Target, adenosylcobinamide kinase from Cyanophyceae: MSAVSTSTLGSDRAIILVTGPASSGKSEFAEAIAHQSPYSVTYVATAQTNPEDAEWQAKIAAHQARRPATWQTTHIPLALGEFMATTRANHCYLIDALGTWVANDLESLDEDWSTRVELFVNALNDCPGQIIIVAEEVGWGLVPPYPLGRLFRDRLGRLTQQVSGVATQVYLVTGGYALPLHKLGIPVG

Starting minibinder: GELSRVLKIYARKEDVHSQADAMRVARRYLEDHDTGHDPDDLEEVYIVADDRDYFTLALIFAPSRR

The predicted pose of the binder on its target:
Amino acid sequence: MSAVSTSTLGSDRAIILVTGPASSGKSEFAEAIAHQSPYSVTYVATAQTNPEDAEWQAKIAAHQARRPATWQTTHIPLALGEFMATTRANHCYLIDALGTWVANDLESLDEDWSTRVELFVNALNDCPGQIIIVAEEVGWGLVPPYPLGRLFRDRLGRLTQQVSGVATQVYLVTGGYALPLHKLGIPVG
Amino acid sequence: GELSRVLKIYARKEDVHSQADAMRVARRYLEDHDTGHDPDDLEEVYIVADDRDYFTLALIFAPSRR
């Protein structure tokens, strides 16, 4: 049996979802995919910026310093759909991460959140370039005991399903492996 | 004013191996920073993202009665 060679970015257009539990290596796998791109890479951080919190800013800067110097970084804590509508062909975007994005808007009403998600998913579906998205898998853990924790789990799980519906590739990173769900699974929905 | 019920902080993974650790880190942050939140209102600490070295923790507080 020949070794399987996988080229994750074999097309000028790709929508790649990378999901997995905490400490799975999912971010490193997503970064490795972005390194395969022949195009410029923009790292899209969903972490909030807070200029008044020097400790938070120092930690964000340390995270940025670990990325290649040639990657651009932009911070999009809320307006991810609007940002995606500006993406270009012949460019690669690494969105890290949907869990933080959901948490940033957790207090919004269901109607407002649904509108924000629809804008993002629709813009994502229309993107002409290479998009790599990291999303935490939190649905296999215990049910959170309080309403906002349950809302987080439910919103992230539903968002992940919606993104999977427009993704060209979906990877589950667990146990030291990246499993190509789009090759192994049957789509639900 | 109004305080958000959700505060996000970074925590080193080496400091968080359990829910008890997460709560301890969260309470220490609230002691060290004037966020306006009452630590007794802290309901839950939840991991919302991570990278190689850090968890992003969401500190979730009880609803305001104001």

All structures and binding outcomes below were predicted from models of the target–binder complex, and none was measured.

## Variant 1: S4I

S4I was expected to be a weaker binder than the starting design. Ser4, in a binder loop, had hydrogen-bonded to the target's Glu107, which an isoleucine side chain cannot do. The variant could not be placed reliably on the target, so the loss of that bond was a plausible cause, though only an inferred one.

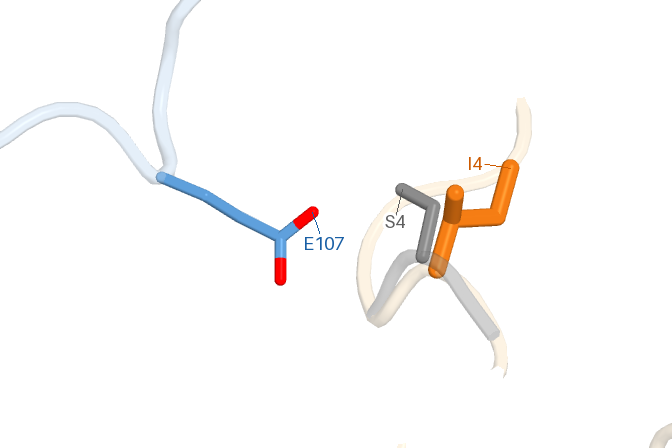
S4I beside the target's Glu107, with the old side chain in gray, the new one in orange and target residues in blue. The close-ups each come from a single predicted structure, whose polar contacts are dashed; the text goes by what most predictions agree on, which may be fewer bonds.

## Variant 2: S4R/I47A/R52E

S4R/I47A/R52E was computed to be strongly unfavorable. It replaced the serine bonded to the target's Glu107, shortened a second-strand isoleucine that grazed target Val138 and Phe152, and reversed a loop charge near target Arg66. That reversal looked sensible electrostatically, but the binding mode became uncertain and no single mutation could be blamed. The starting design stayed in place.

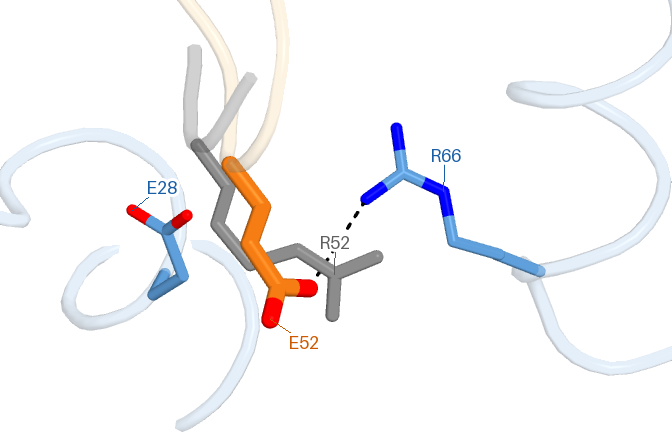
R52E with the target's Glu28 and Arg66.

## Variant 3: I9V

I9V left predicted binding about the same and was not kept. Ile9, on the binder's first strand, only brushed the target's Trp56, and the smaller valine made no lasting contact. That touch apparently contributed little.

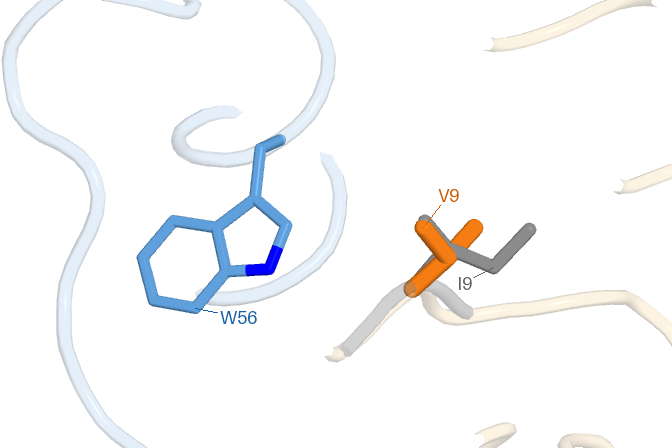
I9V near the target's Trp56.

## Variant 4: Y46F

Y46F was expected to help, and it became the working design. On the binder's second strand, Tyr46 had rested against the target's Pro144 and Phe152, whereas Phe46 lay against Gly149 and Phe152. The mutation kept the aromatic ring and removed only its hydroxyl. This largely nonpolar patch probably suited a ring with no polar group to bury.

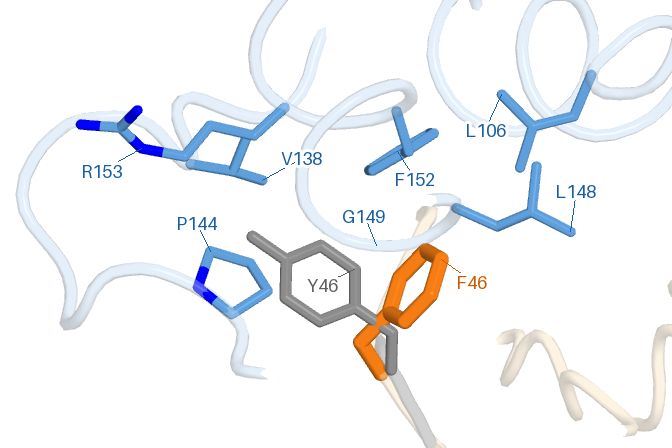
Y46F among target residues including Pro144, Gly149 and Phe152.

## Variant 5: R5E

With R5E, the binder was far less likely to bind, by the model. Its loop residue Arg5 had leaned on the target's Glu107 and Leu148 and made a backbone hydrogen bond to Glu107. No dependable complex emerged for the variant. Glutamate presumably put a repelling charge beside Glu107 while offering less side chain to cover Leu148.

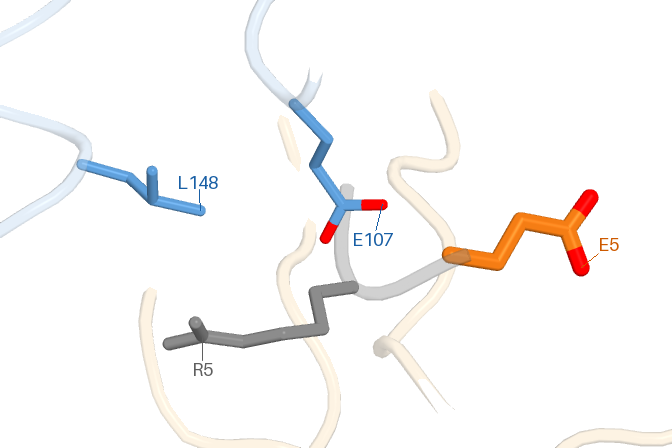
R5E with the target's Glu107 and Leu148.

## Variant 6: K8D/F46E/T56I

K8D/F46E/T56I was expected to hurt badly. In the working design, Lys8 hydrogen-bonded to the target's Asn104, Phe46 covered target Gly149 and Phe152, and third-strand Thr56 just reached target Thr100. Putting a carboxylate in place of the ring on a nonpolar patch was an obvious suspect, but the mutations were not separated and the variant's placement was unreliable.

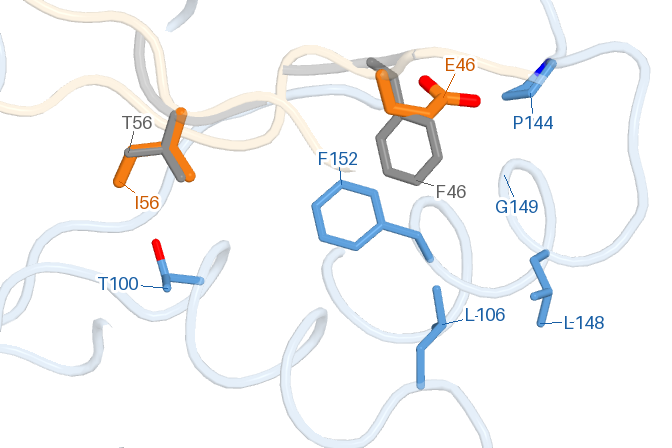
F46E and T56I laid onto the earlier design's pose, near target residues including Thr100, Gly149 and Phe152.

## Variant 7: E44K

E44K was predicted to give a much weaker binder, and it was dropped. Glu44, on the binder's second strand, had lain against the target's Tyr146, and with lysine the model found no convincing arrangement. No salt bridge had been present to break, so the contacts did not explain the size of the effect.

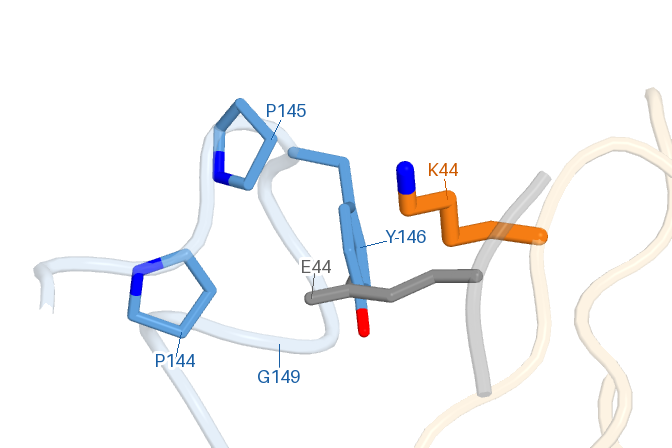
E44K beside the target's Pro144, Pro145, Tyr146 and Gly149.

## Variant 8: I60M

I60M was computed to be favorable and joined Y46F in the working design. Ile60, on the binder's third strand, had touched the target's Leu148, while Met60 also reached Gly149 and Phe152. Nearby, binder Val6 gained contact with target Leu148, and binder Phe46 with target Pro144. The longer, unbranched side chain seemed to fill this hydrophobic region more completely.

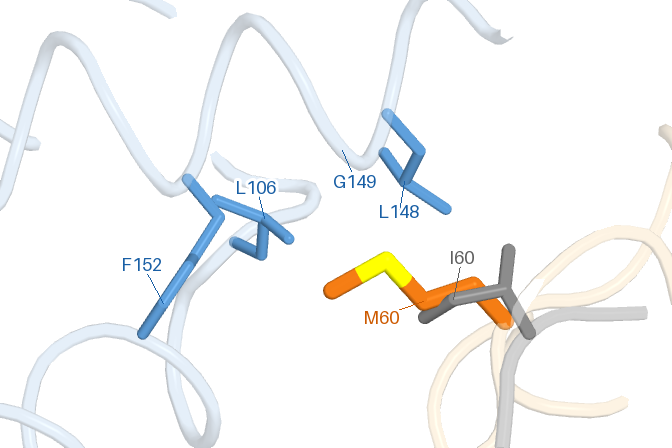
I60M with the target's Leu106, Leu148, Gly149 and Phe152.

## Variant 9: Y10M/K13S/M60Y

The model rated Y10M/K13S/M60Y far less likely to bind. On the first strand, Met10 kept the tyrosine's contacts with the target's Glu55 and Trp56 and added a backbone hydrogen bond to Asp53, but lost Lys59. Ser13 gave up the lysine's hydrogen bond to target Ser23, and Tyr60 retained only target Leu148.

Binder Arg5 and Val6 also came away from Leu148, although Val6 and Glu44 found other contacts. A rigid tyrosine may have fitted this region poorly, but its share of the loss was not isolated.

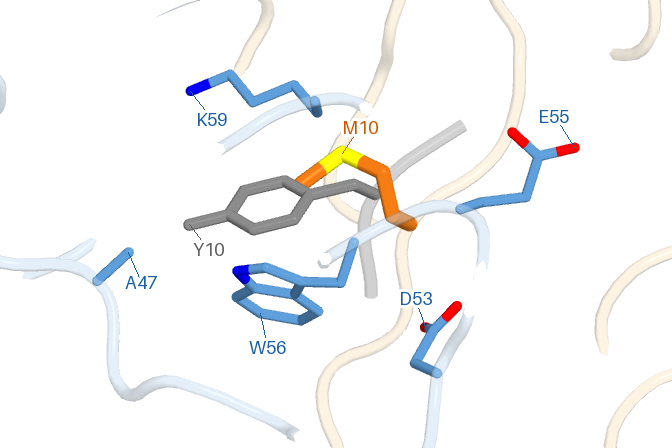
Y10M with the target's Ala47, Asp53, Glu55, Trp56 and Lys59.

## Variant 10: H33L/F46L/D50P

H33L/F46L/D50P came out as strongly unfavorable in the computation, with no trustworthy binding mode. The binder's loop residue His33 had only skimmed the target's Asp53, while Phe46 had covered Pro144, Gly149 and Phe152. Asp50, on the second strand, had touched target Ala22, hydrogen-bonded to the Ser23 backbone and formed a salt bridge with Lys26. Proline could not supply that charge and might distort the strand, though losing the aromatic ring could also have mattered.

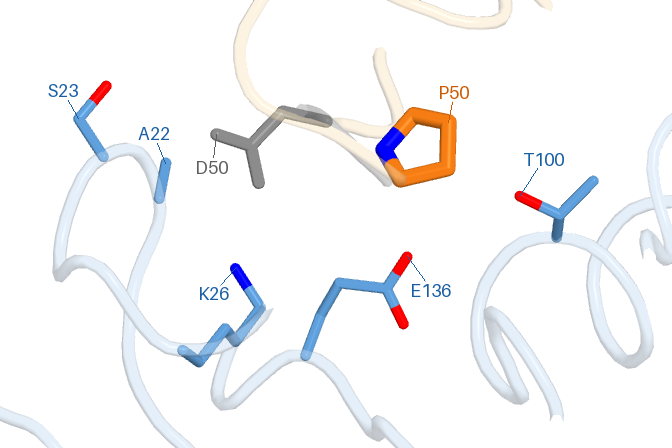
D50P with the target's Ala22, Ser23, Lys26, Thr100 and Glu136.

## Variant 11: E44L/D51E/R52K

E44L/D51E/R52K was expected to bind much more weakly. Binder Glu44 had contacted the target's Pro145 and Tyr146. Asp51, on the second strand, had paired with target Lys59 and hydrogen-bonded to His63, and Arg52 had formed a salt bridge with target Glu28. Two of the mutations preserved charge and one removed it, but without a credible complex their effects could not be told apart.

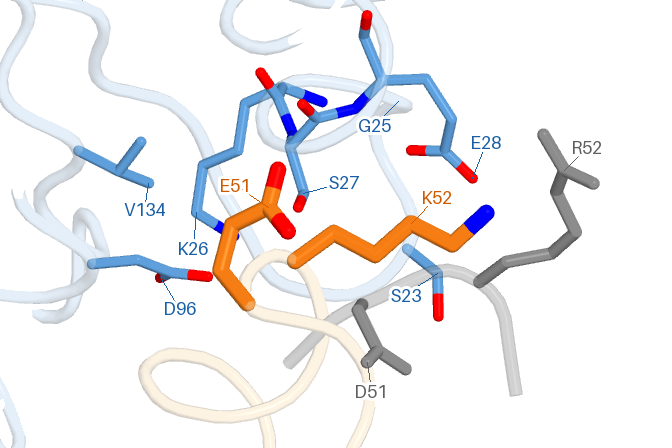
D51E and R52K laid onto the earlier design's pose, near target residues including Lys26, Glu28 and Asp96.

## Variant 12: R52K

R52K alone made no appreciable difference to predicted binding and was not adopted. Lys52 only grazed the target's Glu28, losing the arginine's salt bridge, but it also no longer crowded the like charge of target Arg66. These effects may have canceled, or both may have been minor. Variant 11's loss therefore probably involved E44L, D51E or both.

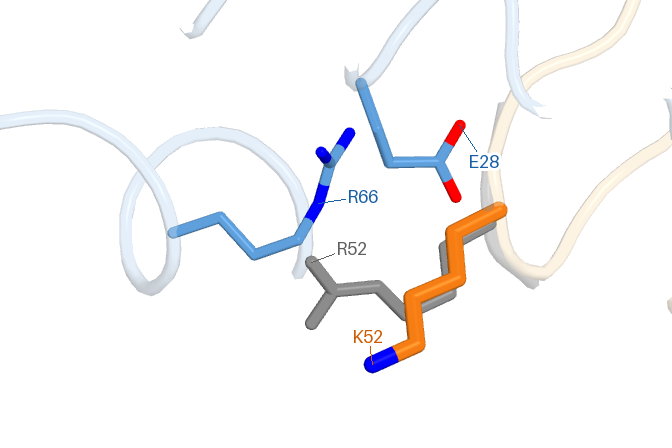
R52K with the target's Glu28 and Arg66.

## Variant 13: Y10P

Y10P was computed to be roughly neutral, so the working design kept its tyrosine. Pro10 met the same target residues, Glu55, Trp56 and Lys59, which suggested that an aromatic ring was unnecessary here. Binder His33 gained a hydrogen bond to target Asp53, Glu44 gained one to the target's Gly149 backbone, and Ile47 settled against target Ala22, all without a clear benefit.

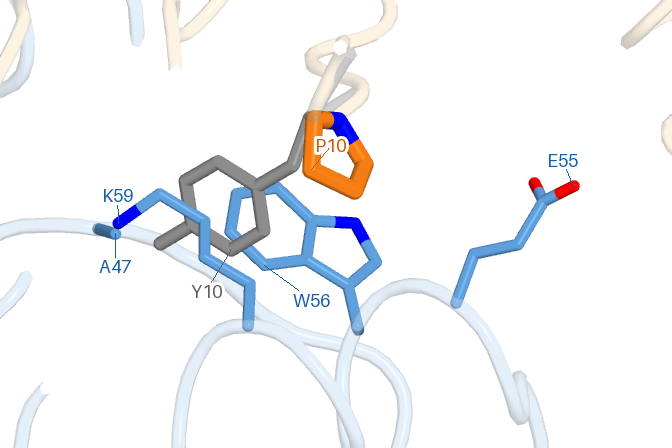
Y10P with the target's Ala47, Glu55, Trp56 and Lys59.

## Variant 14: Y10R/I47F/V48F

For Y10R/I47F/V48F, the predicted chance of binding fell sharply, and no reliable placement was found. Arginine brought a positive charge to a position touching the target's Lys59. On the second strand, phenylalanines replaced Ile47, which lightly touched target Ala22, Glu136 and Val138, and Val48, which sat against target Gly99 and Phe152. Crowding and repulsion were both possible causes.

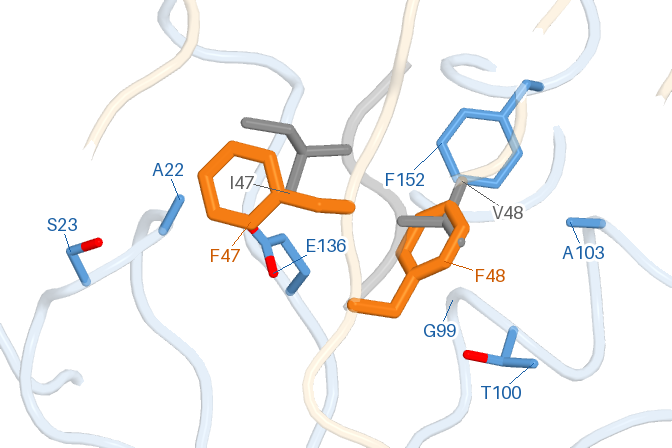
V48F and I47F among target residues including Ala22, Gly99, Glu136 and Phe152.

## Variant 15: D50E/R52G/R66Q

D50E/R52G/R66Q was expected to be a stronger binder, and all three mutations entered the working design. Glu50 kept the aspartate's contacts with the target's Ala22, Ser23 and Lys26 and added a backbone hydrogen bond to Ser27, though it remained near the like charge of Glu136. Gly52 shed both the salt bridge to target Glu28 and the repulsion from target Arg66. The binder's own residue 66 had no stable contact before or after.

Binder Glu44, Ile47 and Val48 gained contact with target Pro144, Ala22 and Thr100, respectively. Meanwhile, binder Lys13 lost its bond to Ser23, Val6 left Leu148 and Met60 left Gly149. The second strand may have seated better, but the credit belonged to the set.

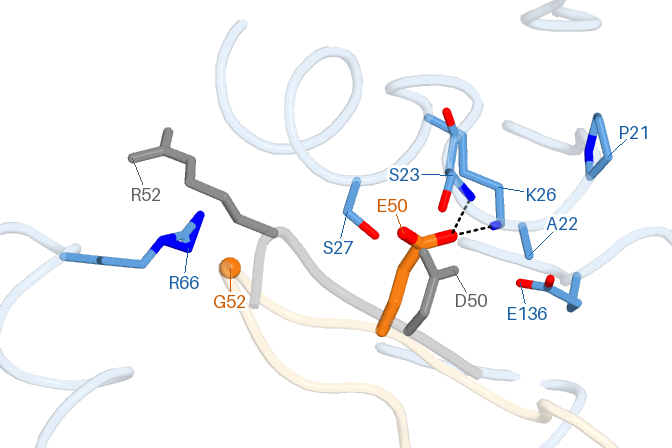
D50E and R52G with target residues including Ser23, Lys26, Ser27 and Arg66.

## Variant 16: E2P

E2P had essentially no effect on predicted binding and was left out. Neither residue at this loop position, near the binder's N-terminus, held a contact with the target. Binder Glu44 picked up the hydrogen bond to the target's Gly149 backbone, again with no evident gain.

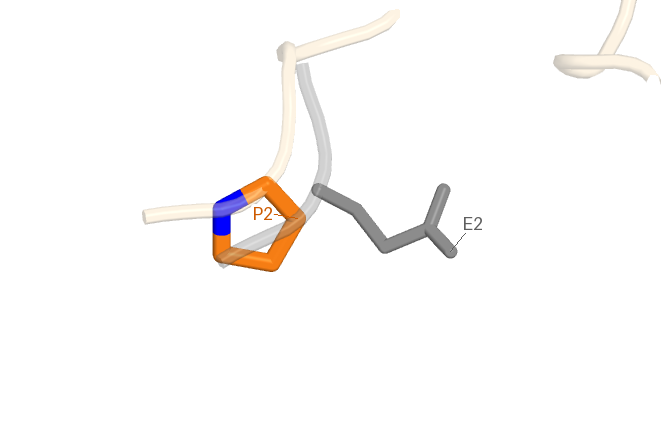
E2P, with no target residue close enough to be drawn.

## Variant 17: L7I/K8L/Y10P

L7I/K8L/Y10P was more likely to bind, by the model, and replaced the working design. All three mutations lay on the first strand, where position 7 still made no persistent target contact. Leu8 traded the lysine's hydrogen bond to the target's Asn104 for packing against Ala47 and Thr100 and a backbone hydrogen bond to Trp56. Pro10 added target Glu55 to the tyrosine's contacts with Trp56 and Lys59.

Binder His33 and Glu44 formed the hydrogen bonds seen in variant 13, while Asp51 left target Lys59 and lay closer against His63. Because Y10P alone had been neutral in an earlier design, the new packing of Leu8 was an attractive explanation, but it was never tested alone.

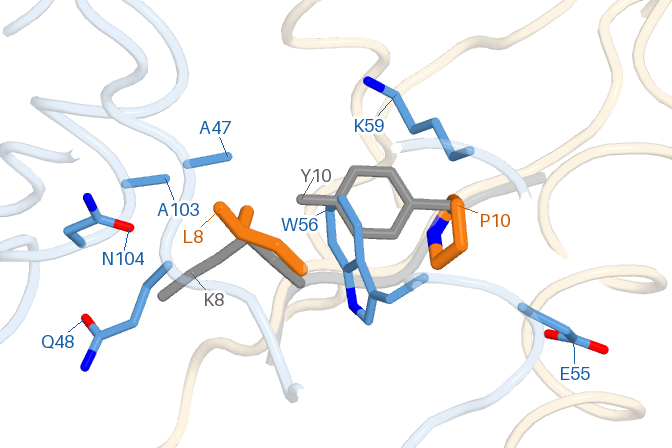
K8L and Y10P with target residues including Ala47, Trp56, Lys59 and Asn104.

## Variant 18: I47N

I47N was expected to hurt and was not carried forward. Binder Ile47 had rested on the target's Ala22, whereas Asn47 made only glancing contact with Ala22, Glu136 and Val138. Binder Glu44 lost target Pro144, His33 gained a bond to target Glu55, and Asp51 regained target Lys59 while approaching the like charge of Asp96. The polar amide was probably a poor substitute for nonpolar packing.

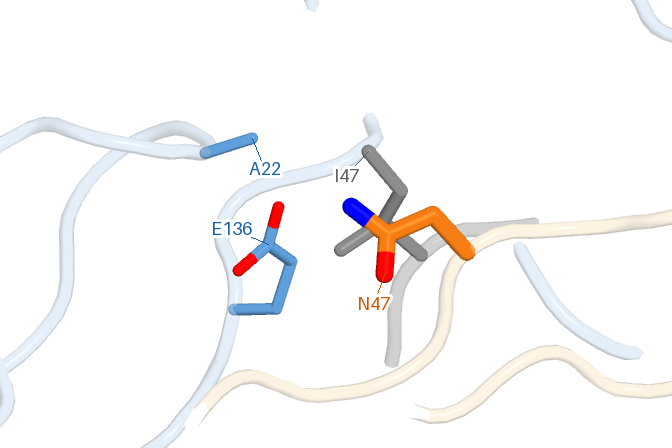
I47N with the target's Ala22 and Glu136.

## What the predictions favor

The best design was variant 17, carrying L7I/K8L/Y10P/Y46F/D50E/R52G/I60M/R66Q. It had a confidently modeled interface and was expected to be a much stronger binder than the start.

Final sequence: GELSRVILIPARKEDVHSQADAMRVARRYLEDHDTGHDPDDLEEVFIVAEDGDYFTLALMFAPSRQ

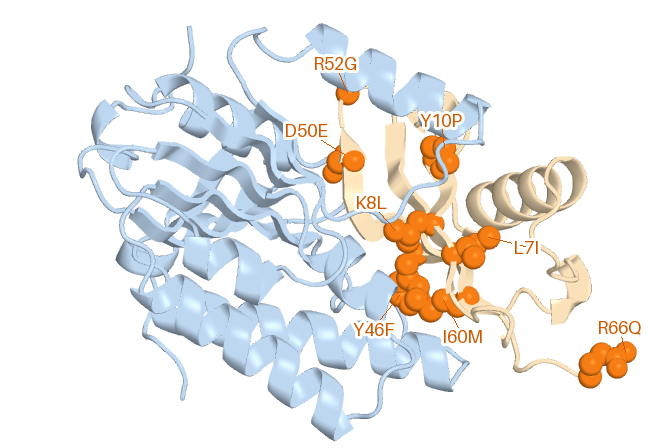
The final complex, with the target in pale blue, the binder in pale orange and side chains that differ from the start as orange spheres.

The predictions most clearly favored nonpolar cover for the target's patch around Leu148, Gly149 and Phe152. Phenylalanine at binder position 46 and flexible methionine at 60 each helped alone. Val48 shared that patch, and position 47 preferred isoleucine to asparagine beside target Ala22.

On the polar side, the models favored keeping a hydrogen-bonding serine at binder position 4 and arginine at 5 beside target Glu107, and glutamate at 44 along target Pro144 to Tyr146. The best design also placed Glu50 against target Lys26 and Asp51 against target His63 and Arg66, while Leu8 and Pro10 met the region around target Thr100 and Trp56. Support for these last four choices came from contacts and combined mutations. Binder positions 2, 9 and 52 tolerated the single changes tried.

The clearest things to avoid were charge reversal at binder position 5 or 44, isoleucine at 4 and a polar amide at 47. Charge at 46, proline at 50 and bulky rings at 47, 48 or 60 also deserved caution, although they were tried only in combinations predicted to bind much more weakly.